The target was a SWIM-type domain-containing protein from Ditrysia.

Target sequence: MSSYIRLKVPVVAESILGKIEKRVAELDNKDLLDEELLTLHSVFGNVLERSLDILEKHPSFTAYTTKNKLRVLLEIKGENDRCYRVFPRINYCPCYSFKHQVLEHKSQVFCKHVLAARIALILGRITEHEVTQDQYLMLLRSMYDIEENNG

Starting binder: DEELEKLYEEYKDNPSLFINKFFELSKEKAVEFLKKYGDELEEEFLLVQTHEKFGVDPKEIVKEAKDPDDLVERVIKAALENQ

Structure prediction before any mutation:
């Protein structure tokens, strides 16, 4: 029962986000409509509210891309220069909620960080930085708490 | 192999939906997929799956990899060792 429902909910969630993305692209309106918010809330519940709080506190997210491959690493800045780095395209975040609630328990489709990142991408609330493959590898290293090139 | 090709098409169609499906595969099937399509997958997907599915710490893989192709080889090797 629960696994069947969980398999259907991720497809519905992606469909909702896809419809919003198409509307934004066609109409160039960079705000969520009231009906879109209601629909998102029906699927994501409190996770949406937490994601919107992140978006409110951060006017744009930093997106790192490479020239010949679509790679999207989003950086969400927290307090005291602490950064959360997520891969929204593959639905990954290093946070505990993602591992526990999304991957293991399957009680959520996205953690708040990935949902915020997906909405930011759709609404164009991002600052893009094109990087080289070597720079992207260094960003991956920093995601796993690896010291950058001071050595 | 038709099953592996179908999985690859699902990855290409929607990587976000595919991560949950891939996590549920048997380790044996997952390794078969990585062997055939590892070079076609994004580095972040490989690192994530090595960590979350196989229990391999990606920190050493990312630190030691010299380039993206080396990263892919190291991920597949680590997955095989923890199958």
């Amino acid at each position: 029962m629960s696994s069947y429902i969980r398999l259907k909910v991720p497809v519905v969630a992606e469909s909702i986000l896809g419809k919003i993305e198409k509307r934004v692209a066609e109409l160039d309106n960079k705000d969520l409509l009231d009906e879109e918010l209601l629909t998102l809330h029906s699927v994501f519940g409190n996770v949406l509210e937490r994601s919107l709080d992140i978006l409110e506190k951060h006017p744009s997210f930093t997106a790192y891309t490479t020239k010949n491959k679509l790679r999207v690493l989003l950086e969400i800045k927290g307090e005291n220069d602490r950064c959360y780095r997520v891969f929204p395209r593959i639905n990954y975040c290093p946070c505990y909620s993602f591992k526990h609630q999304v991957l293991e328990h399957k009680s959520q489709v996205f953690c708040k960080h990935v949902l915020a990142a997906r909405i930011a991408l759709i609404l164009g609330r991002i600052t893009e930085h094109e990087v080289t493959q070597d720079q992207y590898l260094m960003l991956l290293r920093s995601m796993y708490d690896i010291e950058e090139n001071n050595g | 192999d038709e099953e592996l090709e179908k999985l690859y098409e699902e990855y290409k169609d929607n990587p976000s939906l595919f991560i949950n499906k891939f996590f549920e595969l048997s380790k044996e099937k997952a390794v078969e997929f990585l062997k055939k399509y590892g070079d076609e997958l994004e580095e972040e997907f490989l690192l994530v799956q090595t960590h979350e599915k196989f229990g391999v710490d990606p920190k050493e893989i990312v630190k030691e990899a010299k380039d993206p192709d080396d990263l892919v080889e190291r991920v597949i090797k680590a997955a095989l060792e923890n199958q």

All structures and outcomes here were computed by a predictive model, and none was tested experimentally.

## V48P and H51M

Binder V48, at the start of helix 5, rested on target Y92, while H51 made no steady contact. Introducing V48P and H51M gave a large improvement in predicted binding, and this mutant became the current lead. The pose shifted: P48 lay against target Y92, Y144 and E147, and M51 grazed Y144. Proline suits both a helix start and aromatic neighbors, though neither edit could be credited alone.

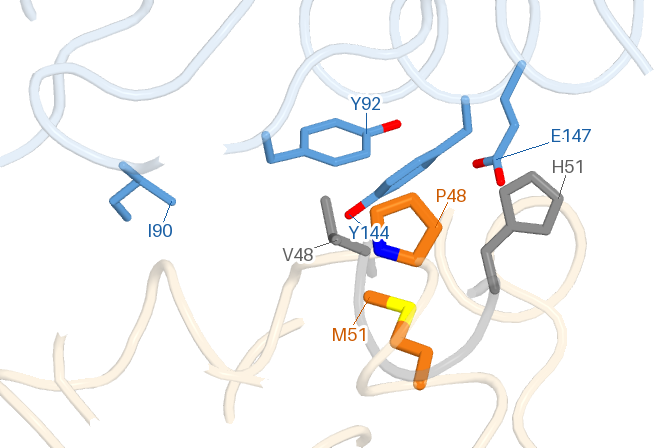
V48P and H51M near target Y92, Y144 and E147, with old side chains gray, new ones orange and target residues blue. In every panel, a dashed line is a polar contact in that particular model; the discussion ignores those that don't recur across predictions.

## E52I

In the current lead, binder E52 in helix 5 had no steady target partner. Per the model, binding after E52I moved sharply downward. No reliable pose emerged, so contacts could not explain the loss.

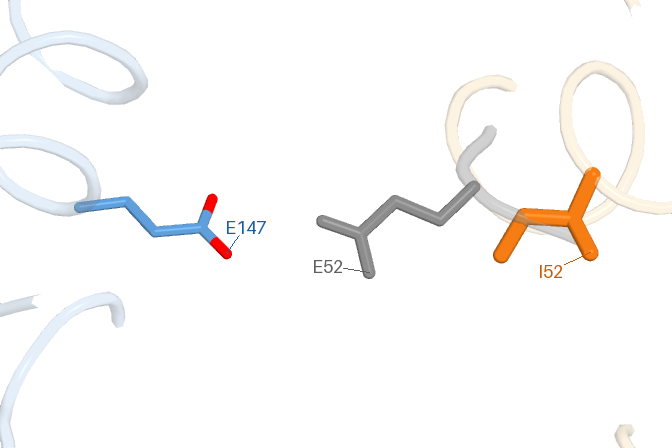
E52I laid onto the earlier pose, with target E147.

## K21L

Binder K21, in helix 2, made no lasting contact with the target. With K21L, the modelled association improved greatly, and this mutant became the current lead. L21 met target L7, while binder N14 and L17 settled on target V11, and I19 on target F98. Leucine probably suited the greasy face of the target's N-terminal helix better than a charged lysine.

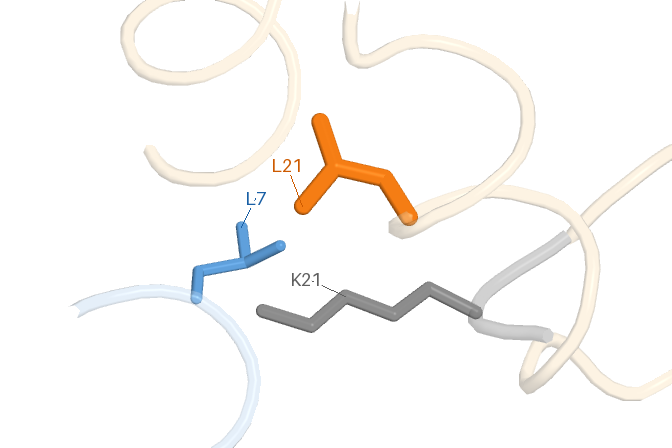
K21L beside target L7, with the old binder laid onto the new pose.

## I19K and K63Q

Binder I19 in helix 2 leaned on target F98, and K63 in helix 6 brushed target R141. Introducing I19K and K63Q brought a large decline in predicted binding. Q63 lay against R141, but K19 found no partner, and binder S16 and N20 lost their hydrogen bonds to target N91. Replacing a hydrophobic contact with a charge was the likelier cause, though it was not isolated.

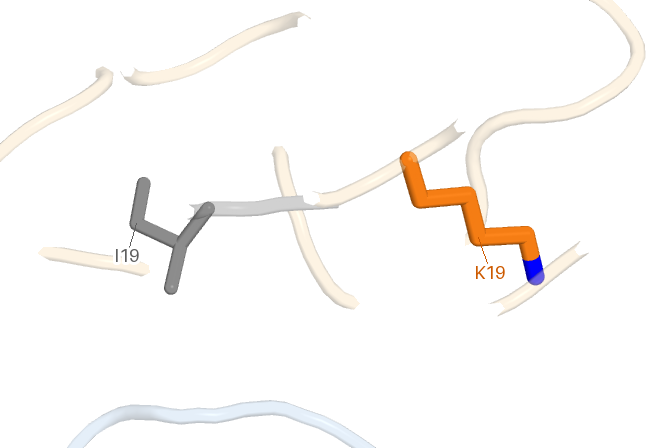
I19K, with the old binder laid onto the new pose and no target residue close enough to draw.

## L46T and P48G

Binder L46, ending helix 4, touched target F87 and L140 and hydrogen-bonded through its backbone to Y144; P48 contacted target Y92, Y144 and E147. After L46T and P48G, computed binding fell far below the current lead's. The pose moved, T46 disengaged, and G48 only skimmed target F87 and Y92. Together the edits probably removed too much nonpolar surface and rigidity.

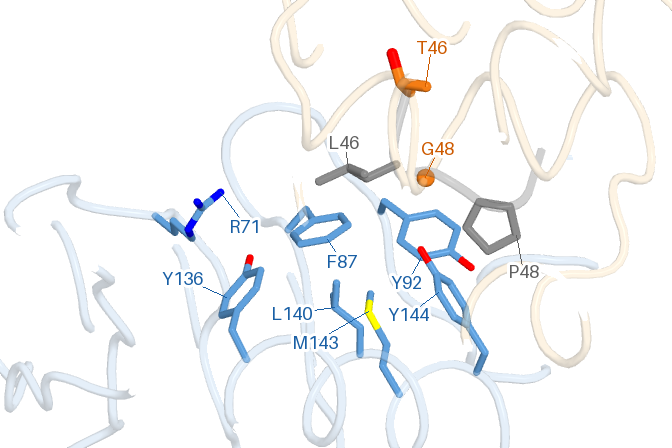
L46T and P48G near target F87, Y92, L140 and Y144.

## E10A

Binder E10, in helix 1, lay against target L7. With E10A, the predicted association seemed to hold, and the current lead stayed. A10 no longer reached the target, suggesting that this contact contributed little.

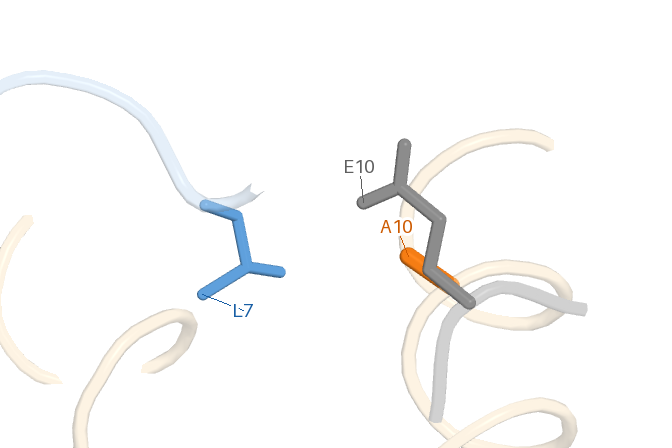
E10A beside target L7.

## Q49L

Binder Q49, in helix 5, sat against target Y92 and L103 and hydrogen-bonded to E147. Introducing Q49L produced a steep drop in predicted binding. The binder shifted, and L49 kept no steady contact. Leucine cannot replace the amide's hydrogen bond, which may have helped fix the pose.

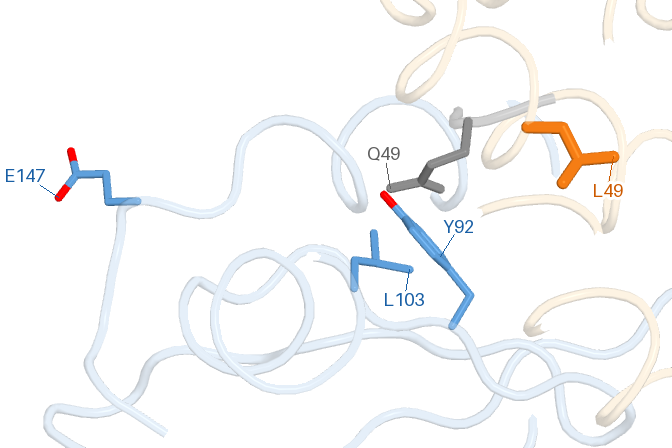
Q49L near target Y92, L103 and E147.

## N20M and Q49L

Binder N20 in helix 2 hydrogen-bonded to target N91, and Q49 engaged target Y92, L103 and E147. Per the model, binding after N20M and Q49L went far down. In a shifted pose, M20 touched target P10 and L49 was again disengaged. Q49L alone had caused a large loss, so the methionine offered no rescue, but its own effect was unclear.

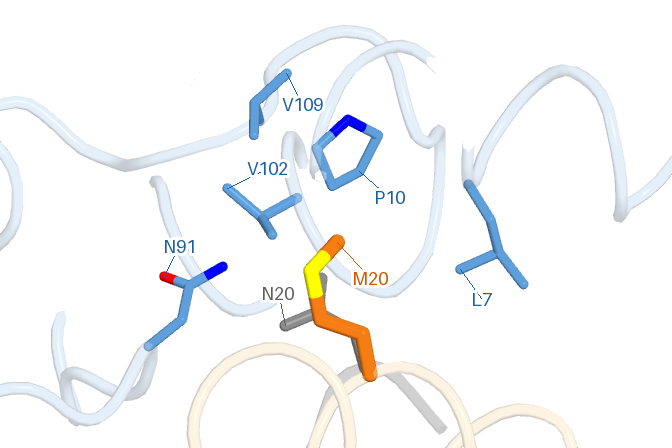
N20M near target L7, P10 and N91.

## L46Y

Binder L46 rested between target F87 and L140, its backbone bonded to Y144. With L46Y, the modelled association deteriorated greatly. Y46 kept those contacts, reached target Y136 and hydrogen-bonded to R71, yet the bonds from binder N20 to target N91 and binder Q49 to target E147 disappeared. The bulkier ring may have gained locally at the expense of the wider fit.

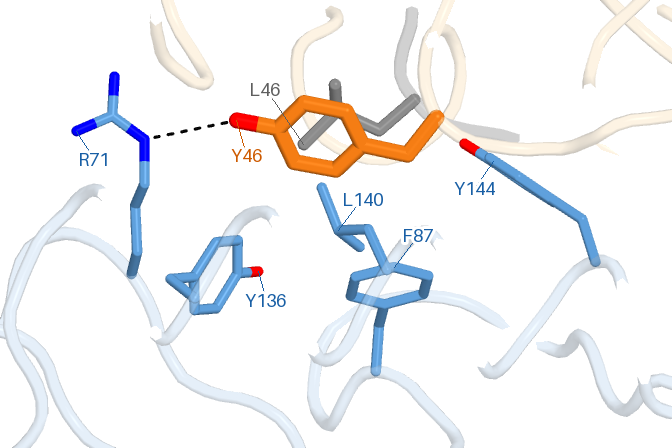
L46Y among target R71, F87, Y136, L140 and Y144.

## P48S and K59V

Binder P48 contacted target Y92, Y144 and E147, and K59 in helix 6 lay along Y144. Introducing P48S and K59V gave a large decline in predicted binding. The pose changed, with S48 retaining only Y92 and V59 meeting target R141. Both positions had left Y144, a plausible cause that could not be divided between them.

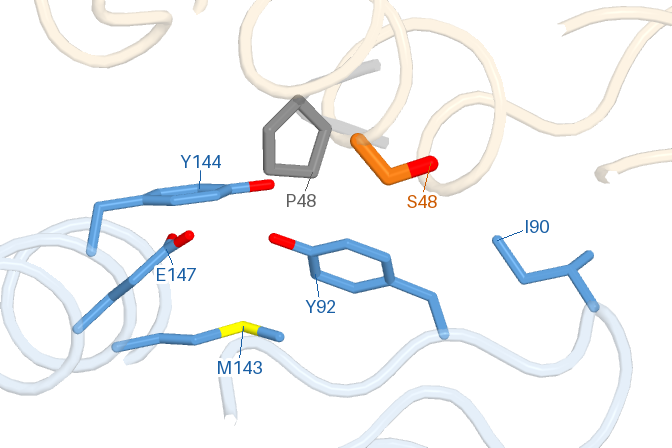
P48S near target Y92, Y144 and E147.

## S16F

Binder S16, in the loop before helix 2, hydrogen-bonded to target E14 and paired backbone to backbone with target N91. After S16F, computed binding moved sharply downward. F16 kept the backbone pairing and spread across target E14, R89, I90, F110, V114 and R118, but lost the E14 hydrogen bond. The pose shifted, suggesting that the ring was too large for this site.

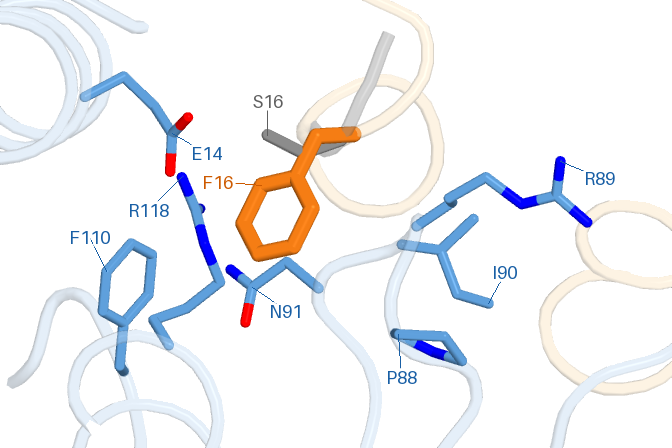
S16F among target E14, R89, I90, N91, F110 and R118.

## F23I

Binder F23, in helix 2, touched target L103 and E104. With F23I, the predicted association was about the same, and the edit was not kept. I23 made no steady contact, but binder I19 picked up L103, perhaps compensating.

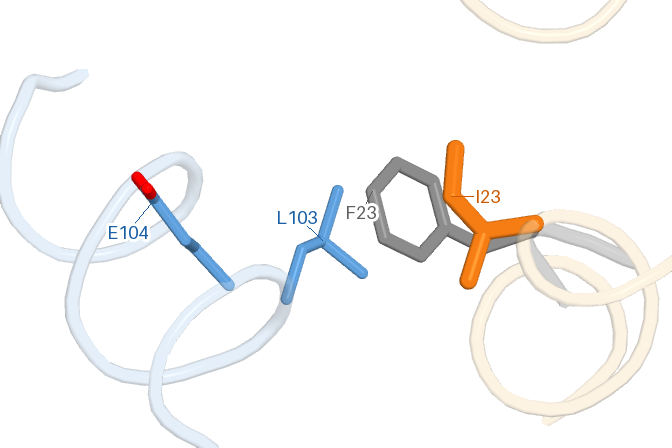
F23I beside target L103 and E104.

## S16K

Binder S16 made hydrogen bonds to target E14 and the N91 backbone. Introducing S16K gave a clear decline in predicted binding. K16 preserved the backbone pairing and lay against target E14, R89 and R118, without the E14 hydrogen bond. As with phenylalanine, a long side chain probably fitted poorly, here also bringing positive charge close to R118.

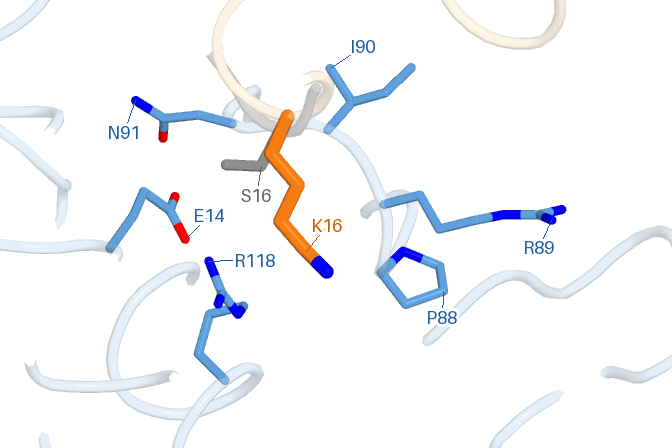
S16K among target E14, R89, N91 and R118.

## K63S

Binder K63 only glanced off target R141. Per the model, binding after K63S moved neither up nor down, so the current lead stood. S63 touched R141 just as lightly, as expected of a peripheral position, and a new salt bridge from binder E43 to target R89 brought no evident gain.

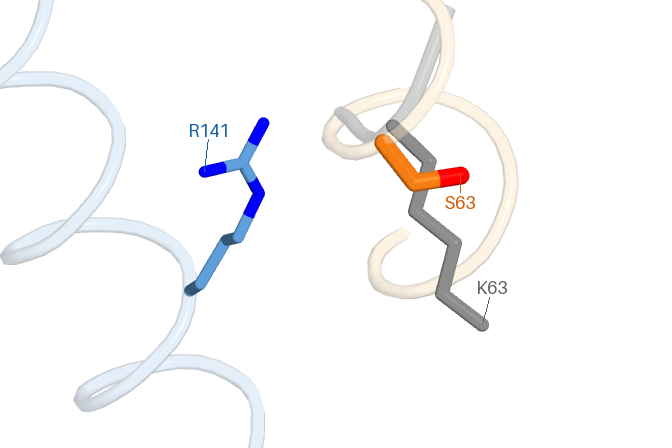
K63S beside target R141.

## L47F and P58L

Binder L47, linking helices 4 and 5, nestled against target F87, I90 and Y92; P58 in helix 6 rested on target Y144. With L47F and P58L, the modelled association weakened greatly. L58 still touched Y144, but F47 lost F87, and the binder's hydrogen bonds to target N91 vanished. Either a poorly fitting ring or the loss of proline's rigidity could have been responsible.

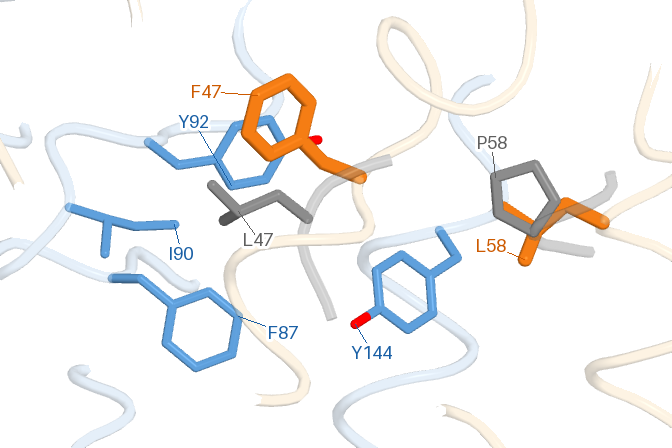
L47F and P58L near target F87, I90, Y92 and Y144.

## L46Y and L47W

Binder L46 and L47 shared target F87, with L46 also reaching L140 and Y144, and L47 reaching I90 and Y92. Introducing L46Y and L47W caused a large fall in predicted binding. In the altered pose, Y46 disengaged and W47 took over its partners F87, L140 and Y144. Crowding seemed likely, though L46Y had been damaging even alone.

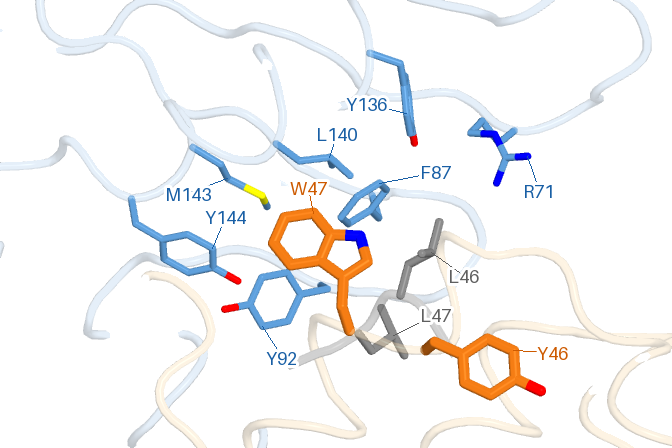
L46Y and L47W near target F87, Y92, L140 and Y144.

## S16N and L21A

Binder S16 bonded to target E14 and N91, and L21 covered target L7. After S16N and L21A, computed binding dropped far below the current lead's. N16 kept the serine's hydrogen bonds, whereas A21 left L7 and only brushed target R6; the binder also lost its N14 contact with target V11 and its I19 contact with target F98. This resembled undoing K21L, although the larger asparagine may have contributed.

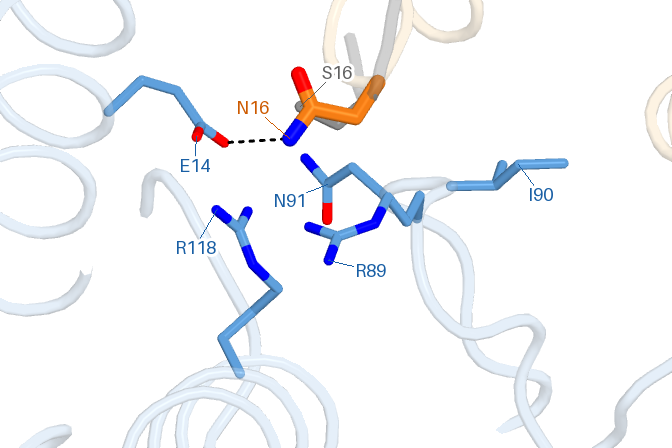
S16N among target E14, R89, I90 and N91.

## P48L

Binder P48 lay against target Y92, Y144 and E147. With P48L, the predicted association deteriorated sharply. L48 touched target F87, Y92 and Y144, but the pose shifted, and binder S16 again paired its backbone with target R89, as in the starting design. Since leucine supplied ample nonpolar surface, proline's shape and backbone restraint probably mattered more, consistent with the glycine and serine mutants.

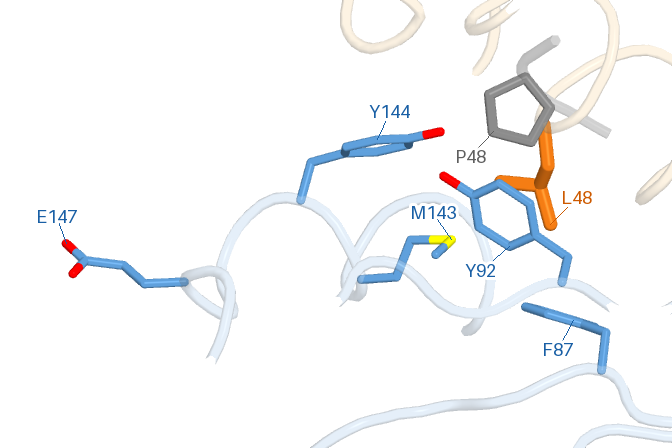
P48L near target F87, Y92, Y144 and E147.

## What the predictions favored

The best design carried V48P, H51M and K21L. It had a confidently modelled interface and far better predicted binding than the starting binder.

Final binder: DEELEKLYEEYKDNPSLFINLFFELSKEKAVEFLKKYGDELEEEFLLPQTMEKFGVDPKEIVKEAKDPDDLVERVIKAALENQ

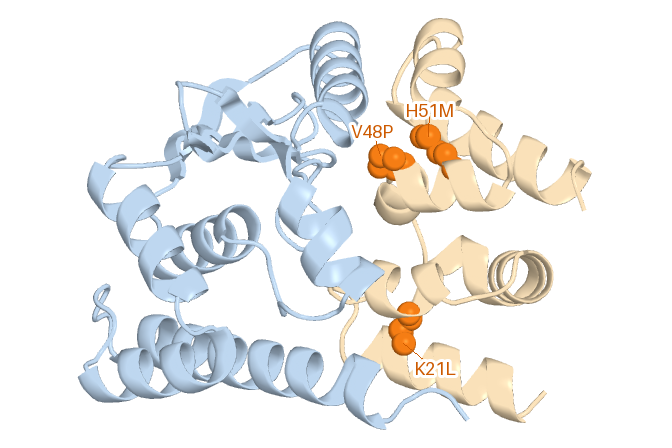
The final complex, with the target pale blue, the binder pale orange and the changed side chains as orange spheres.

The predictions favored a closely fitted nonpolar center: binder leucines at 46 and 47 against target F87, I90, Y92 and L140, and proline at 48 against target Y92 and Y144. A neighboring patch favored binder L21 on target L7 and, less certainly, I19 on target F98. Polar side chains were preferred where they made specific bonds, with the small binder S16 at target E14 and binder Q49 at target E147. Binder positions 10, 23 and 63 tolerated the substitutions tried.

The changes to avoid, by these predictions, were aromatic bulk at binder 16 or 46 and possibly 47, positive charge near target R118, replacement of P48, and the greasy substitutions Q49L and E52I. Extra local contacts did not pay when the rest of the interface loosened.